# Fitting a minibinder to the loops of C-factor

An arginine on a loop of C-factor, a protein from Chlorophyta, gave this site its character: in the starting model it met a glutamate and a cluster of aromatic rings from a 71-residue minibinder. All structures and binding effects here were computed, and none was measured.

Target sequence: MSAITQKTVVVVGGSRGIGAEFVRQFAQKGNRVIAACRQPSQANEVQGLENVTLTQLDVSSPQSVEQWAGEVQKLASHFDYVINNAGIYGRRVGLSDVTYDDMLATFVTNCVGPLLVVQQLHKRGLLGGTSPSVVANVTSKVGSVEDNRSGGGYAYRSSKAALNIVNKSLSIDLAPDNVVCTLLHPGYVRTDMTGGAGLIDKQTSVAGLIGVLEDGAAGTRELQGTWHDYKREVVPW

Starting binder: MWREKLERMTDSELEFEYEWLYNSLNGGGENEYDTYKGSDSELNRQLASFYGDESADVKEVYEYLLEKLAQ

Structure prediction before any mutation:
Amino acid sequence: MSAITQKTVVVVGGSRGIGAEFVRQFAQKGNRVIAACRQPSQANEVQGLENVTLTQLDVSSPQSVEQWAGEVQKLASHFDYVINNAGIYGRRVGLSDVTYDDMLATFVTNCVGPLLVVQQLHKRGLLGGTSPSVVANVTSKVGSVEDNRSGGGYAYRSSKAALNIVNKSLSIDLAPDNVVCTLLHPGYVRTDMTGGAGLIDKQTSVAGLIGVLEDGAAGTRELQGTWHDYKREVVPW
Amino acid sequence: MWREKLERMTDSELEFEYEWLYNSLNGGGENEYDTYKGSDSELNRQLASFYGDESADVKEVYEYLLEKLAQ
Repeated sequence: MSAITQKTVVVVGGSRGIGAEFVRQFAQKGNRVIAACRQPSQANEVQGLENVTLTQLDVSSPQSVEQWAGEVQKLASHFDYVINNAGIYGRRVGLSDVTYDDMLATFVTNCVGPLLVVQQLHKRGLLGGTSPSVVANVTSKVGSVEDNRSGGGYAYRSSKAALNIVNKSLSIDLAPDNVVCTLLHPGYVRTDMTGGAGLIDKQTSVAGLIGVLEDGAAGTRELQGTWHDYKREVVPW
Repeated sequence: MWREKLERMTDSELEFEYEWLYNSLNGGGENEYDTYKGSDSELNRQLASFYGDESADVKEVYEYLLEKLAQ
């Protein structure tokens, strides 16, 4: 059993919802957490938590990612875990109403941003080396080509499918540097504190996903280049 | 027409559709970047476009999804 404790954890998109729950649960386990979000002053779900440092990051801005990486480099010399959770739905429209701008914006936030986060941390020597690092990219099962039966969802599906293949390339390219890259599907989660019937609560989802990461730390689950959901099940491509 | 499209969805696709509608109506997407709370008229326009069905209505689709997922 290898609980994740006394590690340095980065959560990108950590101000509310699933991201805030990652921040809360990692901190409760005795980790040092760097939470990144667009508006730290409005991060009410994580304000005042012990061992949490709020930082400003907009993953859709390459300049913001570069500046942020330089700032967090001053906070730690190594990150044991990086959770890429930031993303947007985009618009859900039929083929005739797809727009260039919506497709591009969704792709940039959901795929390009997470890649640039990993790039900027890696180039600064903050990932891997003598101590392993795990990058966990939060994706969605609707980005699975195999599971697509209904079509549509051009912006969101394509952006998450792109993230999935980017993670695969990262997992191959960064393995020699002692960096594991894995995909996590949190299920379909209600993100506020009030009930939405039929959805999993964020506490259960995040506990399951941290459990997947703990299985990896214990050597009982292969994380490199693979895709897992909160129930510890492998998701098809 | 919109019901027929939902009947062709996998369980995961139905769950995503429900999550998307729930969070869009309540302003709480799955992660911190998506704080959009769509007006009913904008969501109705998206549903009509997505399903190719002008009769698609946020409330009706949402209630249908809730019933399907409660099974």

That arginine was target R92. The binder's helix 2 lay across it and target Y89 and Y188, helix 3 followed target R91 to D97, and the loop between them reached toward target R16. Each step made substitutions in the parent sequence, meaning the best binder so far.

## Step 1: E15V+E17K+L66M

E15V+E17K+L66M disfavored predicted binding and was dropped. Binder E17 had formed a salt bridge with target R92, whereas K17 put a positive charge beside target R92 and R157. Repulsion seemed the likeliest cause, though it was not isolated. V15 kept contact with target Y188, and position 66 remained peripheral.

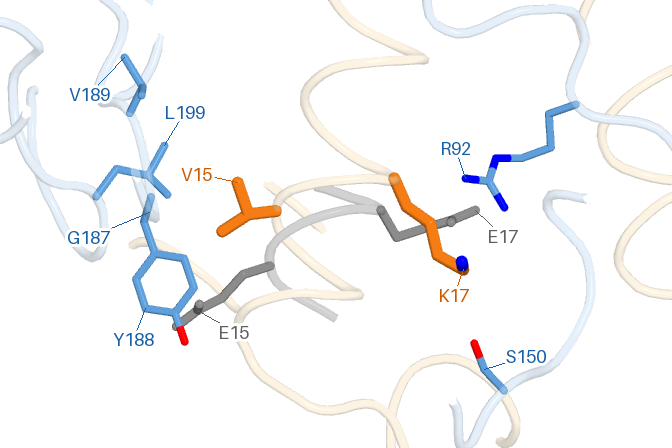
E15V+E17K near target R92, Y188 and L199, with old side chains gray, new ones orange and target residues blue. In every panel, a dashed line is a polar contact in that particular model; the description keeps to bonds found in a majority of the models.

## Step 2: E13T+G27M+S49F

The E13T+G27M+S49F variant was predicted to be a far worse binder than the parent sequence. It could not be placed reliably, leaving only the old contacts as clues. Binder E13 had engaged target R149, S150 and R157, and S49 had hydrogen-bonded to target G94 and D97. Either polar anchor may have been missed, while G27 had no regular partner.

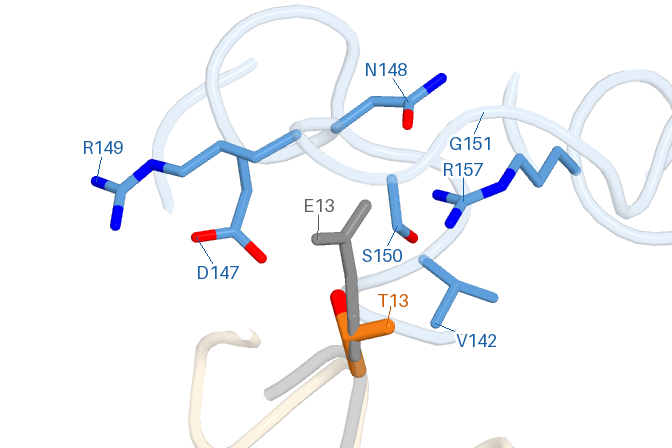
E13T beside target R149, S150 and R157.

## Step 3: R3K+N26Y+Y33D

In a word, the prediction for R3K+N26Y+Y33D was better, and it became the parent sequence. In the binder loop, Y33 had rested against target R38, V59, A86 and their neighbors; the smaller D33 instead hydrogen-bonded to the backbone of target G87. Positions 3 and 26 made no lasting contact, so a reseated loop was a plausible but unproven explanation.

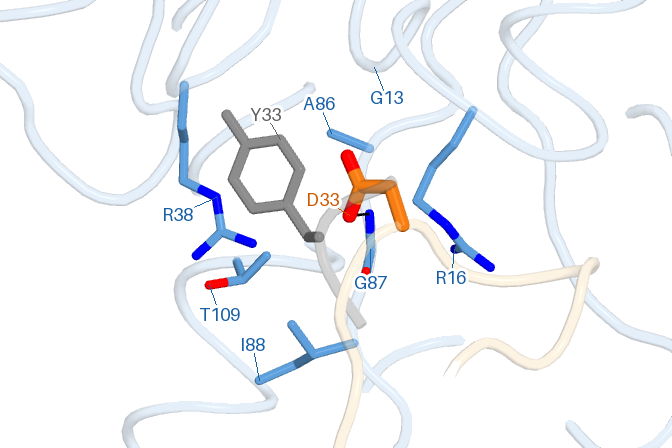
Y33D among target R38, A86 and G87.

## Step 4: E13N

What E13N did, basically, was sharply reduce predicted binding. On binder helix 2, E13 had bonded to the backbone of target R149 and S150 and formed a salt bridge with target R157. Asparagine still hydrogen-bonded to target S150 and R157, but lost the backbone bonds and the charge pairing. This lone substitution suggested that glutamate's reach, charge or both mattered greatly.

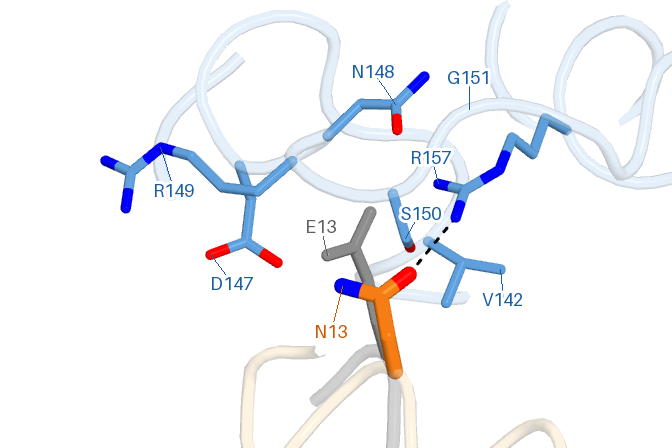
E13N with target N148, R149, S150 and R157.

## Step 5: E17W+N23I+N31F

The predicted effect of E17W+N23I+N31F, judged against the parent sequence, was a large reduction in binding. Binder W17 touched target R92 but could not pair with its charge. In the loop, F31 traded hydrogen bonds to the backbone of target G187 and V189 for packing around target Y89, which I23 still touched. The lost polar interactions probably outweighed the added hydrophobic surface.

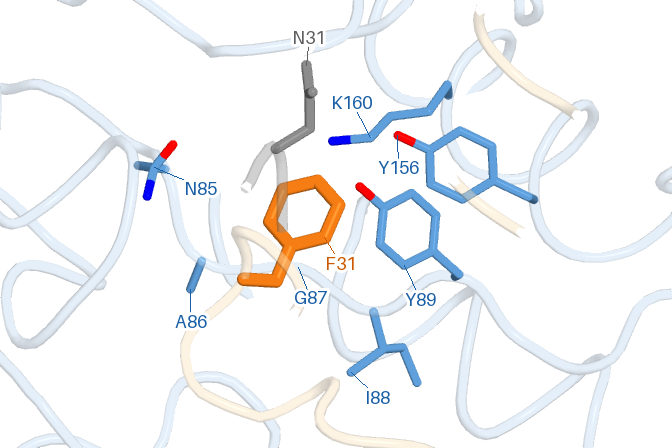
N31F near target I88, Y89 and Y156, with the old binder overlaid on the new pose.

## Step 6: E32L+G38L+K59D

E32L+G38L+K59D favored modelled binding, and all three were carried forward. Binder E32 had hydrogen-bonded to target Y156 and paired with target K160. Leucine gave up both while staying against target I88 and Y89, perhaps sparing the cost of stripping water from a carboxylate. Positions 38 and 59 lay off the interface but could have helped indirectly.

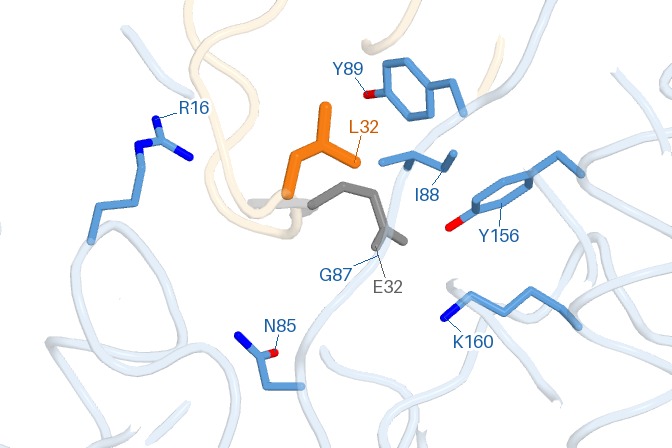
E32L among target I88, Y89, Y156 and K160.

## Step 7: N23A

The N23A variant was computed to be about as good a binder as the parent sequence, which was retained. N23 on binder helix 2 had hydrogen-bonded to target Y89 and T191, while alanine only grazed the tyrosine. Those bonds seemed dispensable, or were offset by new ones such as that between binder Y22 and target T191.

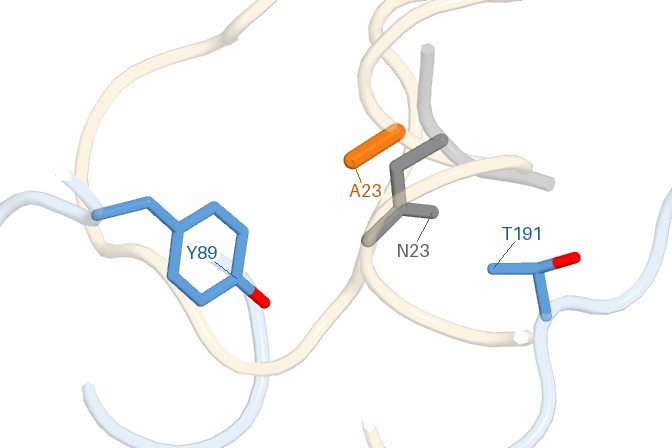
N23A beside target Y89 and T191.

## Step 8: Q46R

Summed up in a word, Q46R was predicted to be worse. On binder helix 3, glutamine had lain against target R91 and bonded to the backbone of target R92. Arginine lost both interactions and brought its own charge close to target R91, apparently a poor match for this basic loop.

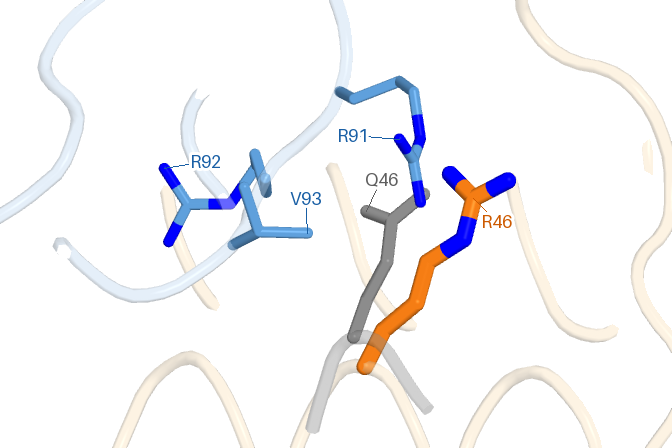
Q46R facing target R91, R92 and V93.

## Step 9: F50Q

F50Q reduced predicted binding. The ring, also on binder helix 3, had covered target R92 and G152. Glutamine still touched the arginine and even hydrogen-bonded to it, but no longer met the glycine. I inferred that a broad nonpolar face was worth more here than an extra hydrogen bond.

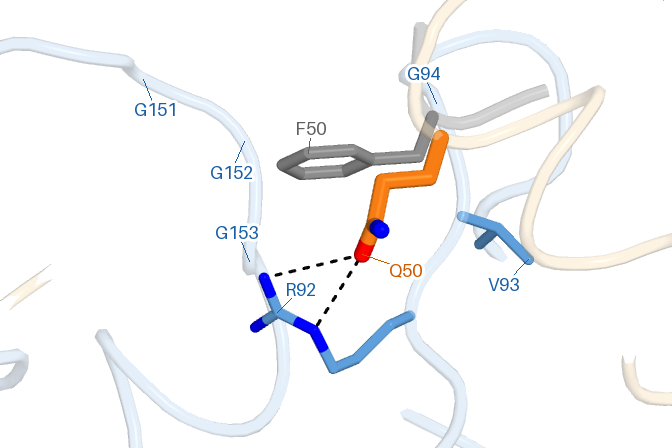
F50Q near target R92, V93 and G152.

## Step 10: T10S+E15F+L32E

Against the parent sequence, the computed effect of T10S+E15F+L32E was a reduction in binding. Binder S10 kept its hydrogen bond to target D147 but lost threonine's packing, and F15 stayed on target Y188. The restored E32 left target I88 and Y89 for target S15, R16 and C37. That fitted a preference for leucine without isolating it.

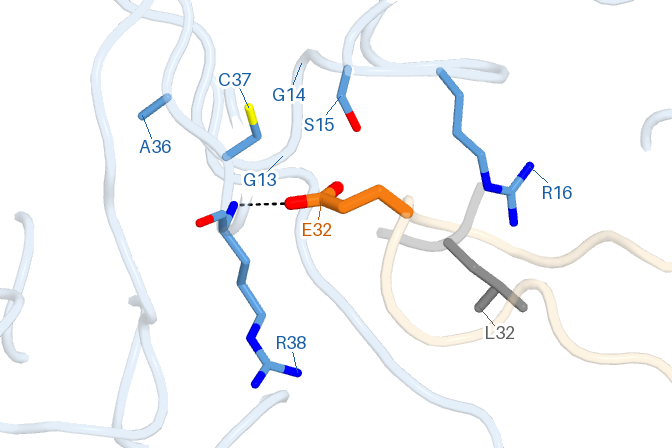
L32E near target S15, R16 and C37, with the old binder overlaid on the new pose.

## Step 11: E17V+W20Y+S49Y

E17V+W20Y+S49Y, all within the binding region, strongly disfavored predicted binding, and no trustworthy complex emerged. The substitutions removed the binder's salt bridge to target R92, shrank the ring against target Y89 and R92, and put bulk where serine had bonded to target G94 and D97. As in step 2, an aromatic at 49 was suspect, but never tested alone.

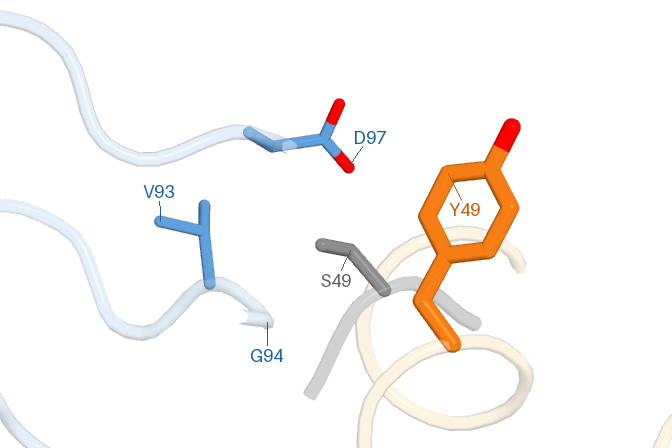
S49Y beside target V93, G94 and D97.

## Step 12: E30D+N31W+L32H

The E30D+N31W+L32H variant was modelled as a worse binder than the parent sequence. Local contacts did not explain this: in the binder loop, D30 added a salt bridge to target R190, W31 met target Y89 and Y188, and H32 bonded to target Y156. The cost may have fallen on helix 2, which lost contacts with target K141, Y188 and L199.

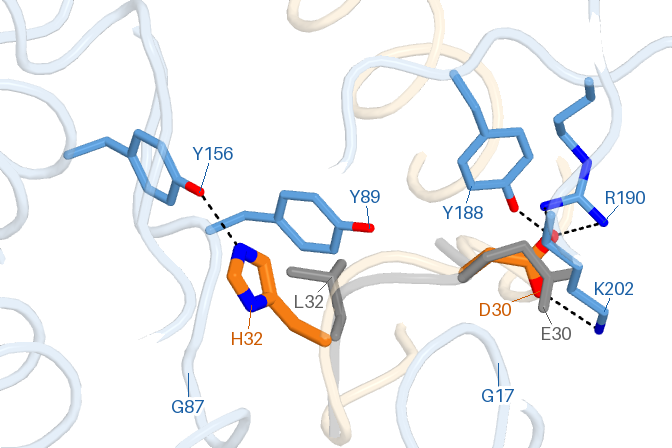
E30D+L32H among target Y89, Y156, R190 and K202.

## Step 13: W20Y+Y22L+Y36M

The one-word prediction for W20Y+Y22L+Y36M was worse. Binder Y20 preserved tryptophan's contacts with target Y89 and R92, position 22 shifted from target T191 to T194, and M36 lost the loop tyrosine's hold on target Y89. Reduced aromatic packing was a reasonable reading, though the blame could not be divided.

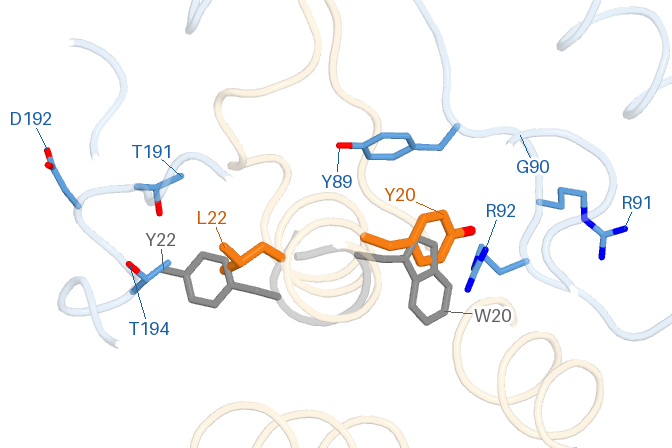
W20Y+Y22L near target Y89, R92, T191 and T194.

## Step 14: V58S

What V58S did was boost predicted binding, and it joined the parent sequence. Neither side chain at this position on binder helix 4 made a persistent target contact. Elsewhere, binder E19 exchanged a hydrogen bond to target Y89 for packing, and E30 settled against target K202. The benefit was presumably indirect, and the contacts did not explain it.

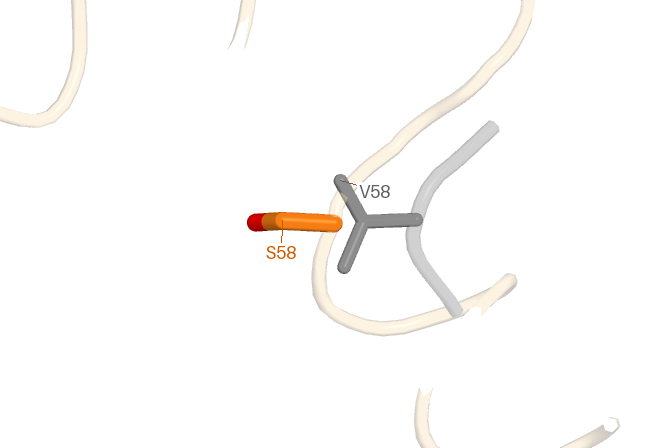
V58S, with no target residue near enough to be drawn.

## Step 15: E19R+N31E+E42Q

The expected effect of E19R+N31E+E42Q on binding was a large reduction. Binder Q42 lost the salt bridge from helix 3 to target R91, E31 abandoned the backbone of target G187 and V189 for target Y156, and R19 moved from target Y89 to Y188. Removing acids from helices facing an arginine-rich surface probably contributed.

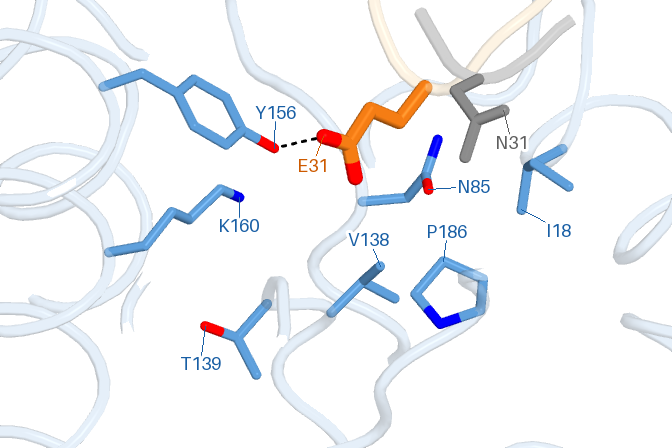
N31E among target N85, Y156 and K160.

## Step 16: Y18L+Y22L+D33S

Y18L+Y22L+D33S disfavored computed binding. Binder L18 still reached target L199, but L22 lost tyrosine's contact with target T191. D33 had by now moved to bond with target S15 and R16, and serine exchanged those bonds for one to target G87. Either loss could have mattered; Y22L had also featured in the setback at step 13.

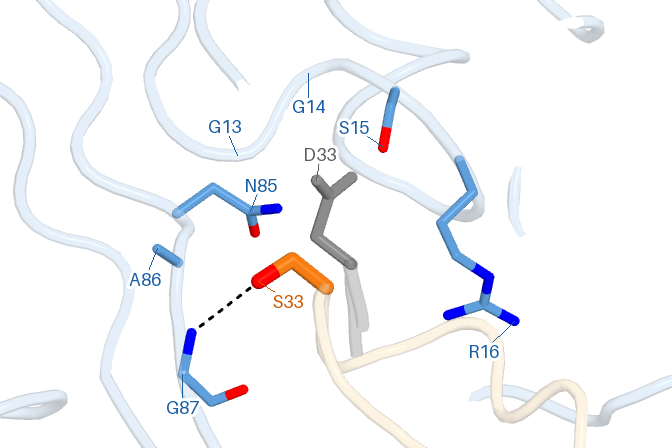
D33S near target G13, S15, R16 and G87.

## Step 17: L66R

The L66R variant was predicted to bind about as well as the parent sequence and was not kept. Leucine on binder helix 4 had no consistent partner, and arginine merely brushed target D192, T194 and G195. The position seemed too peripheral for the charge to count.

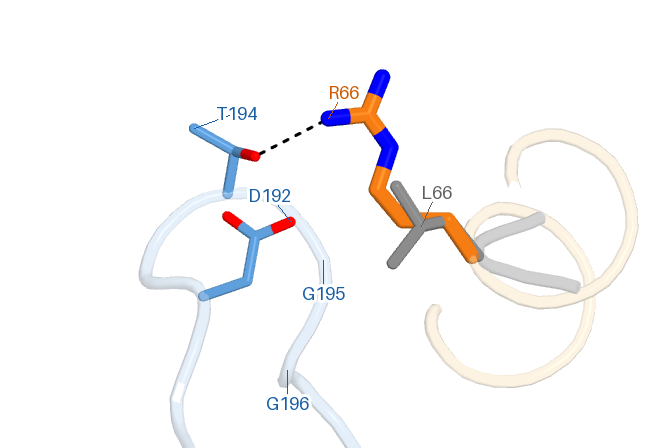
L66R near target D192, T194 and G195.

## Step 18: E17N+E19N+E42V

In short, the prediction for E17N+E19N+E42V was far worse. Binder N17 reduced the salt bridge with target R92 to a hydrogen bond, V42 lost target R91 altogether, and N19 left target Y89 for the backbone of target Y188. Neutral side chains apparently could not stand in for this set of acids.

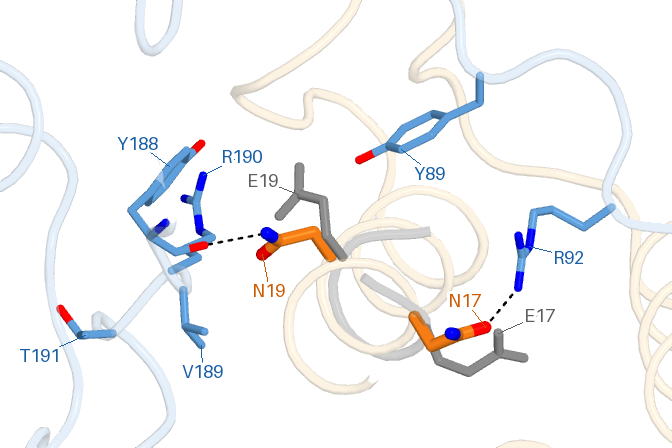
E17N+E19N with target Y89, R92 and Y188.

## What this target wanted from a binder

The best design came from step 14 and carried R3K+N26Y+E32L+Y33D+G38L+V58S+K59D. It was predicted to bind far better than the start, with a confidently modelled interface.

Final binder: MWKEKLERMTDSELEFEYEWLYNSLYGGGENLDDTYKLSDSELNRQLASFYGDESADSDEVYEYLLEKLAQ

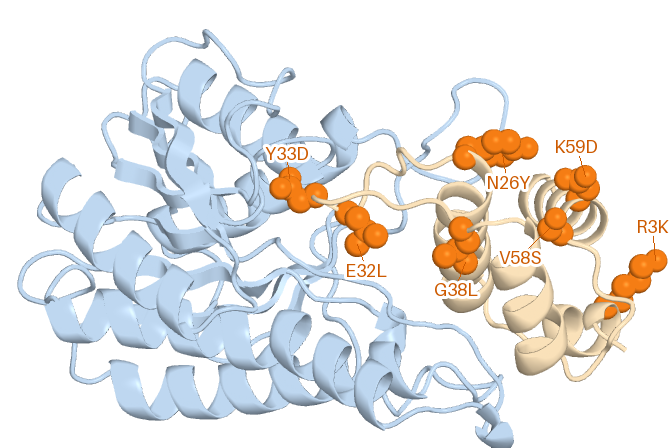
The whole final complex, with the target pale blue, the binder pale orange and side chains that differ from the start as orange spheres.

The predictions favored acids opposite the target's arginines. Binder E13, facing target R157 and the nearby loop backbone, had the clearest support; E17 and E42, facing target R92 and R91, were implicated only through combined substitutions. On helix 3, the models preferred neutral Q46 to arginine and aromatic F50 to glutamine, and probably a small hydrogen-bonding residue at 49. Binder F16 and W20 supplied rings against target Y89 and R92, although F16 was never varied.

In the binder loop, the favored combination was polar N31, hydrophobic L32 and small, acidic D33. Positions 32 and 33 were the only retained substitutions in steady contact with the target, and V58S showed that a position off the interface could also improve predicted binding. Positions 23 and 66 tolerated the single substitutions tried.

The predictions argued against positive charge beside target R91 and R92, against shorter neutral replacements for E13 and, less certainly, against large rings at binder positions 31 and 49.